The target was a DUF4440 domain-containing protein from Panagrolaimus.

Target sequence: MKYFVAKDAKGLTSLYHPDAVLIHQGKWCVYGTDEILKKNEEIVNMTWDFDLEEVSTEGTGDGKFVIHKSNFTGKSDPNKKGWFAQIYMKGDDGKFLIVHDIFNM

Starting binder sequence: SDEEFEELLEELLEALKEAIKIYRDGDEEEVEDAIDSIDEFKDTIDDYIEFFEEENEDFKVEILEILKESFETLREELEEMLEEFEEQ

All structures and outcomes here came from computational prediction, and none was tested by experiment.

The first mutant made two replacements in the binder, Lys21→Glu and Leu67→Ile. Lys21 had rested on target Tyr31, and Leu67 on target Ile87 and His100. The pair tended to leave predicted binding alone. Glu21 added a hydrogen bond to Tyr31, while Ile67 kept Ile87 but lost His100, so a small gain and a small loss may have cancelled.

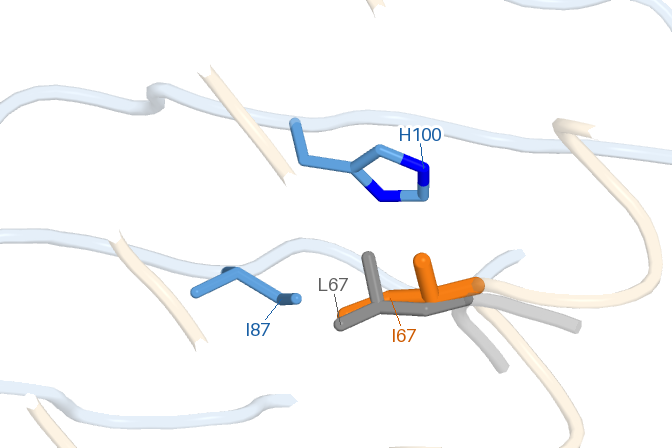
Leu67→Ile beside target Ile87 and His100, with the old side chain gray, the new one orange and target residues blue. These views use one predicted model apiece and draw its polar contacts as dashes; a bond that most other predictions lack is treated as absent in the text.

Leu67→Phe came with Glu77→Ile. Leu67 lay against target Ile87 and His100, whereas Glu77 only grazed target Gly26, Lys27 and Trp28. The predicted effect was binding neither stronger nor weaker. Phe67 held only Ile87, and Ile77 settled on target Trp28 and Cys29, adding nonpolar contact that brought no evident net benefit.

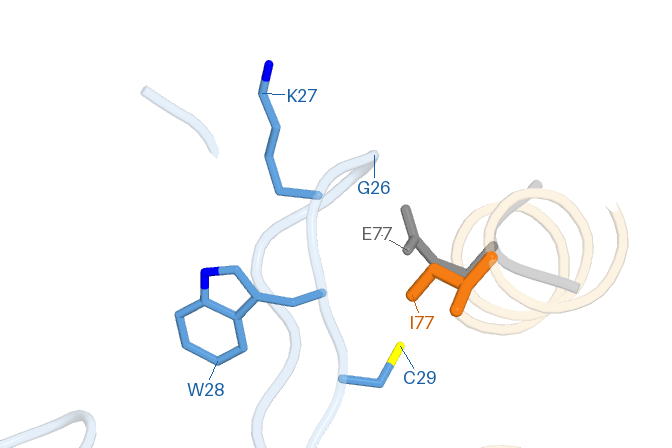
Glu77→Ile beside target Gly26, Lys27, Trp28 and Cys29.

Leu67→Tyr and Leu74→Phe exchanged the leucine facing target Ile87 and His100 and the one facing target Cys29. One would have expected this mutant to bind more weakly than the running best. Tyr67 kept both partners and Phe74 added target Ile23, but binder Leu13 lost His100 and binder Thr73 lost Ile23. The two rings perhaps crowded their neighbours, though neither could be blamed alone.

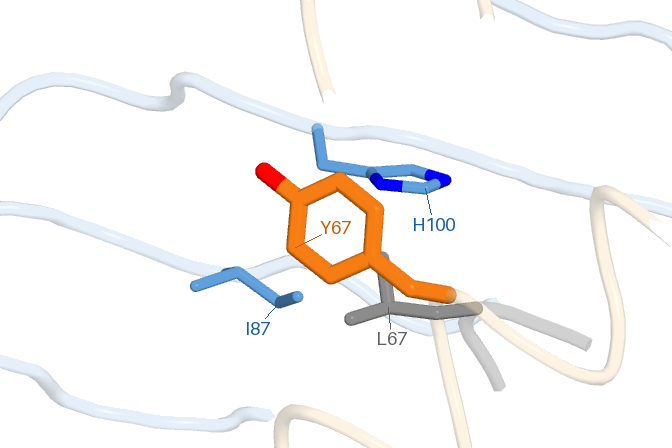
Leu67→Tyr beside target Ile87 and His100.

Lys17→Leu changed a helix 1 residue lying on target Asp19 and Tyr31. Relative to the running best, it was predicted to bind better, and it was carried forward. Leu17 kept both contacts and also reached target Val21. A branched hydrocarbon plausibly suited the valine and the tyrosine ring better than a flexible, charged lysine, even with an aspartate nearby.

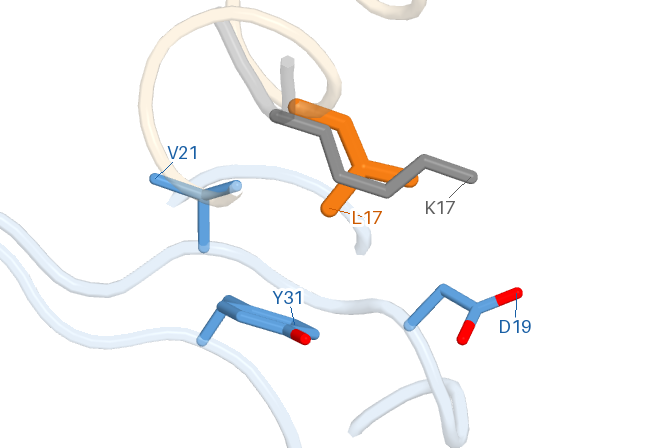
Lys17→Leu beside target Asp19, Val21 and Tyr31.

Next came Glu69→Met and Leu74→Ile in helix 3, where Glu69 had hydrogen-bonded to target Gln25 and Leu74 had touched target Cys29. Together they tended to improve predicted binding, and both entered the running best. Met69 lay against target Gln25 and Trp83, and Ile74 added target Ile23. Elsewhere, binder Tyr23 met Cys29 and binder Leu67 slipped off target His100. Wider nonpolar packing seemed to outweigh the lost hydrogen bond, but the credit could not be divided.

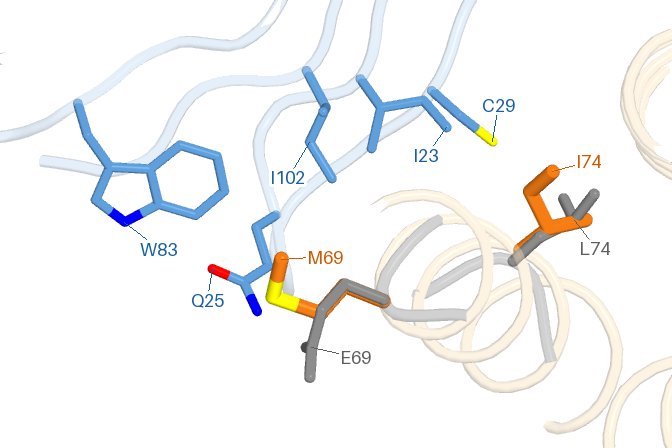
Glu69→Met and Leu74→Ile among target Ile23, Gln25, Cys29, Trp83 and Ile102.

Asp2→Glu and Glu76→Gln involved two residues facing target loops, with Asp2 against Gly61 and Glu76 just brushing Gly26. Their likely effect was no real change in computed binding. Each new side chain hydrogen-bonded to the backbone of its glycine. Such bonds at the rim of an interface compete with water, which may be why they added little.

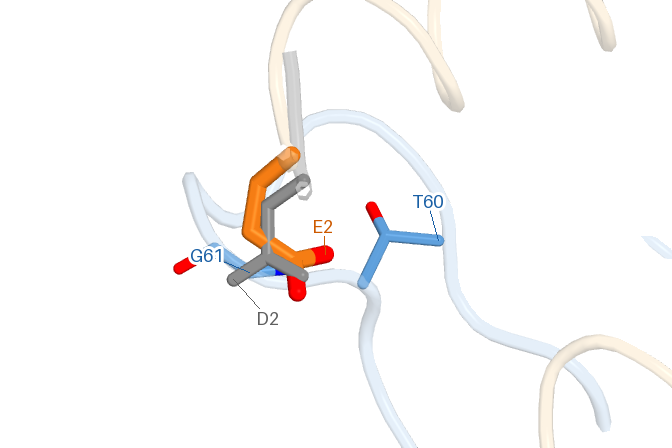
Asp2→Glu beside target Thr60 and Gly61.

Glu6→Gln was paired with Arg24→Phe. Glu6 had hydrogen-bonded to target Thr60 and the backbone of Asp62, close to that residue's like charge, and touched target Phe65. Arg24 had leaned on target Tyr31. One would have expected this mutant to bind about as tightly as the running best. Gln6 shed the repulsion along with the hydrogen bonds, touching only Asp62, while Phe24 covered target Val30 as well as Tyr31. These changes may have balanced out.

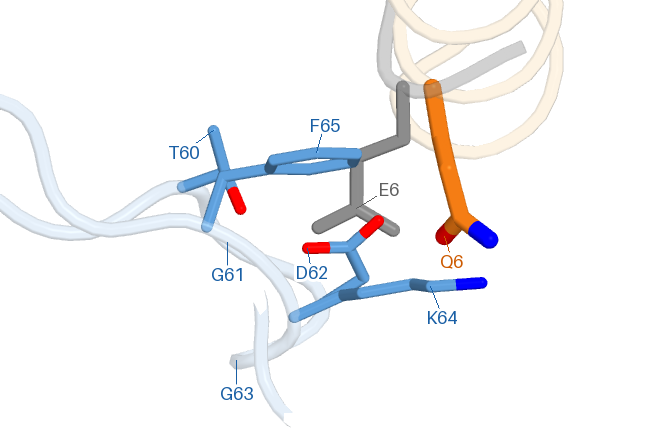
Glu6→Gln beside the target stretch from Thr60 to Phe65.

Leu13→Phe enlarged a residue seated among target Phe65, Ile87 and His100. Relative to the running best, it was predicted to bind worse. Phe13 kept those partners and added target Val99, but binder Asp2 and Glu6 lost contacts with the target loop at Gly61 and Asp62. The ring may have been too bulky to let the start of helix 1 sit as before.

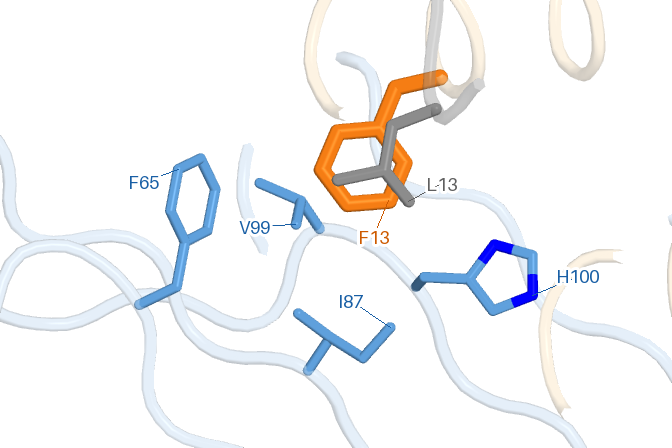
Leu13→Phe among target Phe65, Ile87, Val99 and His100.

Ser70→Ile and Thr73→Ser were tried together. Ser70 had hydrogen-bonded to target His100, and Thr73 had touched target Ile23 and bonded to the backbone of Gly26. The pair worsened predicted binding greatly. Ile70 pressed on target Ile23, His100 and Ile102, Ser73 kept only Ile23, and the binder shifted. Losing both hydrogen bonds and adding bulk at position 70 could each have unseated it.

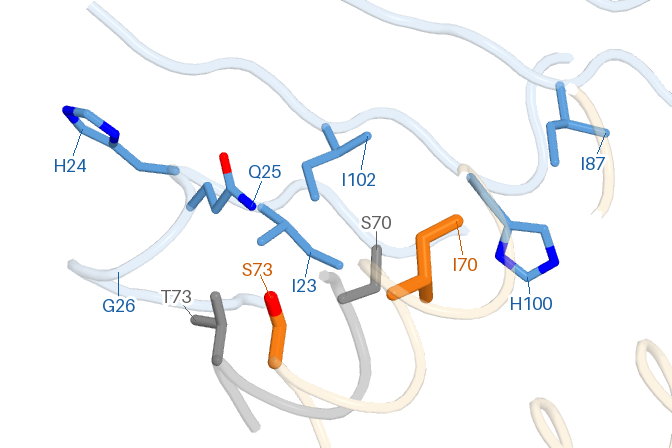
Thr73→Ser and Ser70→Ile among target Ile23, His24, Gln25, Gly26, Ile87, His100 and Ile102.

Leu9→Tyr accompanied Leu13→Phe. Both leucines had touched target Phe65, and Leu13 also met target Ile87 and His100. The predicted effect was weaker binding. The binder moved, with Tyr9 on target Phe65, Met89 and Val99, and Phe13 leaving its old partners for target Val21. This again suggested limited room under helix 1, although the tyrosine's own share was unclear.

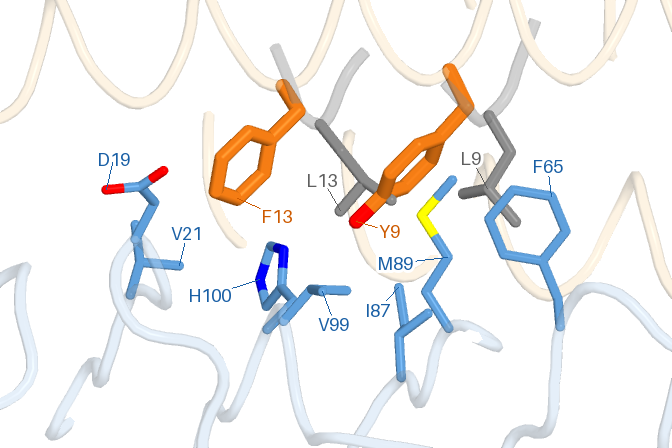
Leu13→Phe and Leu9→Tyr among target Asp19, Val21, Phe65, Ile87, Met89, Val99 and His100.

Glu62→Gln neutralized a residue that, in the running best, formed a salt bridge with target Lys69. One would have expected the mutant to bind just as tightly. Gln62 hydrogen-bonded to the same lysine, so a polar partner seemed sufficient without the charge.

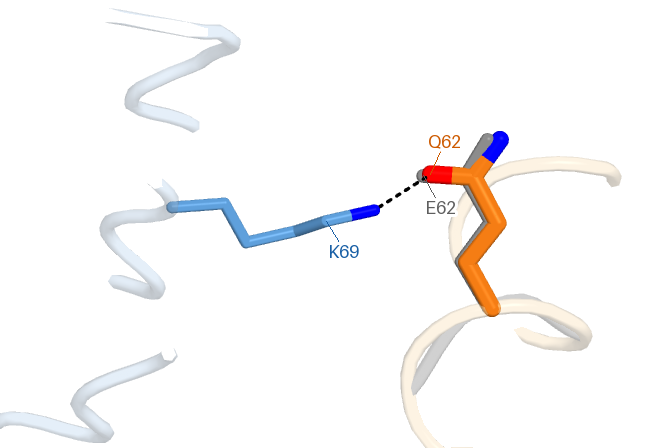
Glu62→Gln beside target Lys69.

Leu17→Val was combined with Glu77→Arg. Leu17 had covered target Asp19, Val21 and Tyr31, while Glu77 skimmed target Lys27, Trp28 and Cys29. Relative to the running best, the mutant was predicted to bind about the same. The shorter Val17 hardly reached its partners, but Arg77 hydrogen-bonded to the backbone of target Gly26 and Lys27, possibly making up the difference.

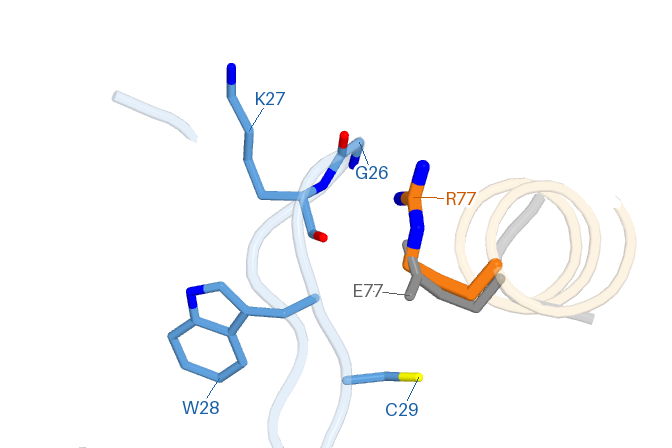
Glu77→Arg beside target Gly26, Lys27, Trp28 and Cys29.

Ser70→Ile, on its own, removed the hydroxyl that bonded to target His100. It made predicted binding far worse. The binder could no longer be placed on the target with confidence, so no new contacts could be read. This replacement was thus sufficient for a large loss without Thr73→Ser, presumably because the site needed a small side chain, a hydrogen bond, or both.

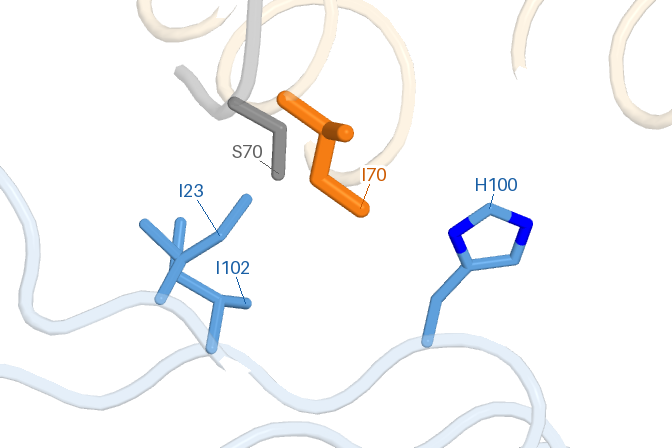
Ser70→Ile beside target Ile23, His100 and Ile102.

Asp2→Tyr and Leu9→Arg altered residues resting on target Gly61 and Phe65, respectively. The computed effect was much weaker binding. No reliable bound arrangement emerged, leaving no contacts to explain the result. Putting a charge against the nonpolar Phe65 was a plausible cause, but the tyrosine could not be ruled out.

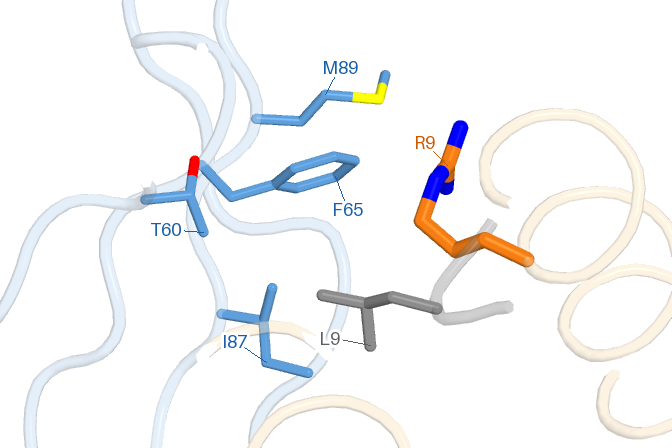
Leu9→Arg beside target Thr60, Phe65, Ile87 and Met89.

Ile66→Leu moved the branch point of a side chain touching target Lys69 and Ala85. One would have expected this mutant to hold the target about as well as the running best. Leu66 kept Ala85 and traded Lys69 for target Trp83, apparently an even exchange between nonpolar residues of equal size.

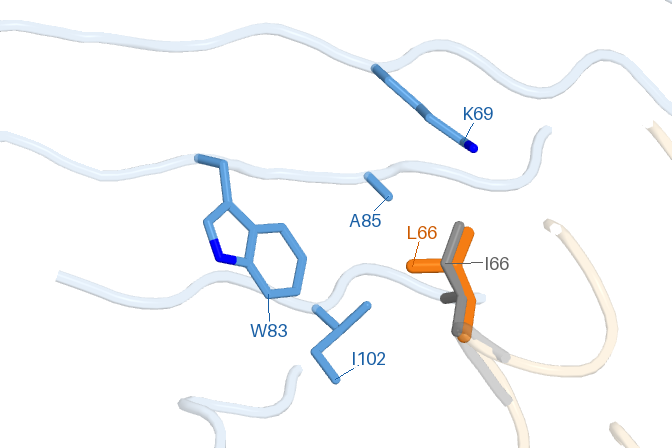
Ile66→Leu among target Lys69, Trp83, Ala85 and Ile102.

Asp2→His and Leu17→Trp put rings in place of the aspartate on target Gly61 and the leucine on target Asp19, Val21 and Tyr31. Relative to the running best, the mutant was predicted to bind worse. His2 found no lasting partner, and Trp17, despite its size, only grazed the leucine's former partners. The indole may have fitted that patch poorly, though the loss at position 2 could also have mattered.

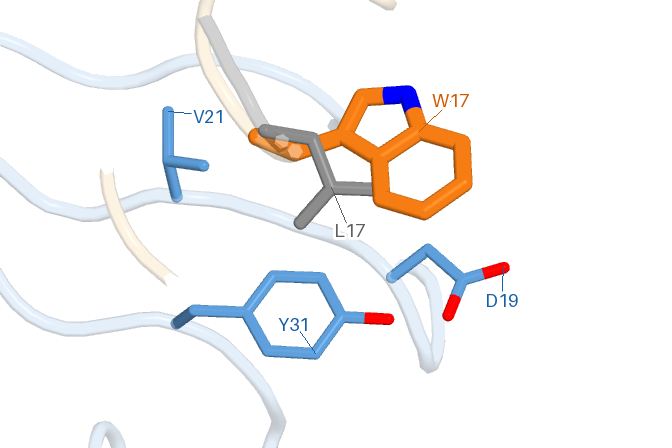
Leu17→Trp beside target Asp19, Val21 and Tyr31.

Phe59→Val shrank a residue spread over target Glu58, Gly59 and Ile67. It tended to leave predicted binding unchanged. Val59 kept Glu58 and Gly59 and touched target Thr60 instead of Ile67, while contacts at the start of helix 1 rearranged. The aromatic ring did not appear essential.

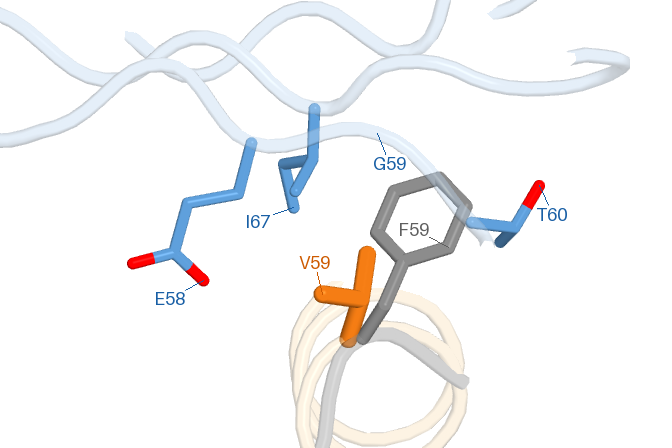
Phe59→Val beside target Glu58, Gly59, Thr60 and Ile67, with the old binder laid onto the new pose.

Arg24→Lys and Ile63→Leu were conservative replacements of residues on target Tyr31 and Ile67, respectively. Their predicted effect was binding no stronger and no weaker. Lys24 stayed on Tyr31, and Leu63 kept Ile67 while adding target Ile87. Each position retained its chemistry, which probably accounted for the tolerance.

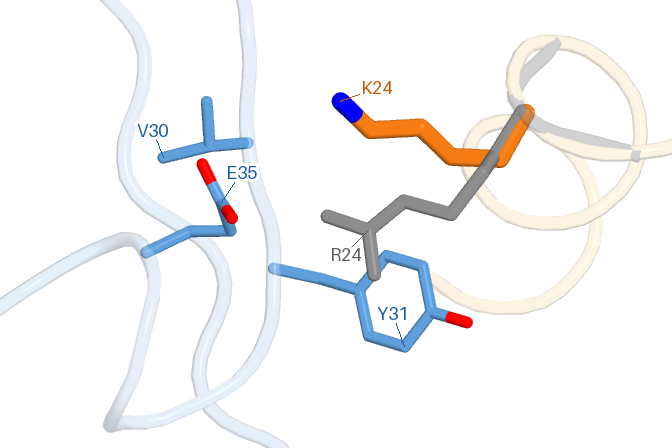
Arg24→Lys beside target Val30, Tyr31 and Glu35.

Ile20→Val came with Glu77→Val. Ile20 had sat on target Val21, Cys29 and Tyr31, and Glu77 had made only glancing contact with target Lys27, Trp28 and Cys29. One would have expected this mutant to bind more tightly, and it became the running best. Val20 kept its partners and added target Val30, Val77 remained at the fringe, and binder Glu6 gained a hydrogen bond to the backbone of target Lys64. The smaller residue at position 20 may have let helix 1 settle closer, but neither replacement was tested alone.

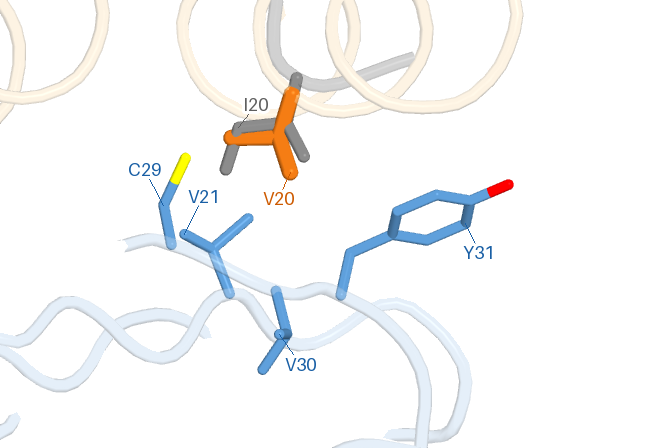
Ile20→Val among target Val21, Cys29, Val30 and Tyr31.

That mutant was the best overall, carrying Lys17→Leu, Ile20→Val, Glu69→Met, Leu74→Ile and Glu77→Val. Its interface was modelled with confidence, and it was predicted to bind far better than the starting design.

Final binder sequence: SDEEFEELLEELLEALLEAVKIYRDGDEEEVEDAIDSIDEFKDTIDDYIEFFEEENEDFKVEILEILKMSFETIREVLEEMLEEFEEQ

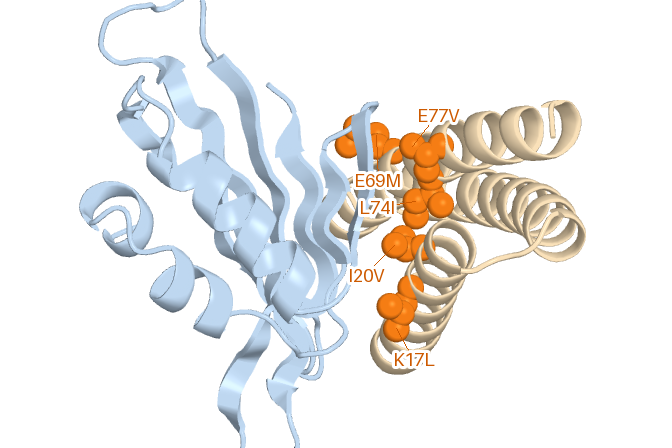
The final complex, with the target pale blue, the binder pale orange and the side chains that differ from the start as orange spheres.

Overall, the predictions favored moderately sized nonpolar side chains from binder helices 1 and 3 lying across the target's strands. In helix 1, that meant leucines at 9 and 13 against target Phe65, with Leu13 also meeting Ile87 and His100, and Leu17 and Val20 over target Val21 and Tyr31. In helix 3, it meant isoleucine or leucine at 63 and 66 against target Ile67 and Ala85, Met69 on target Trp83, and Ile74 on target Ile23 and Cys29. The clearest polar preference was for the small Ser70, bonded to target His100, while Thr73 and Glu6 supplied hydrogen bonds to target loops that were of less certain value. Binder positions 21, 24, 59, 62, 76 and 77 tolerated change, and extra hydrogen bonds at the rim brought no clear gain by themselves. The predictions argued most directly against isoleucine at 70 and phenylalanine at 13. On the evidence of paired replacements only, they also discouraged arginine or tyrosine at 9, tryptophan at 17, rings at 2, and aromatic residues at 67 and 74 together.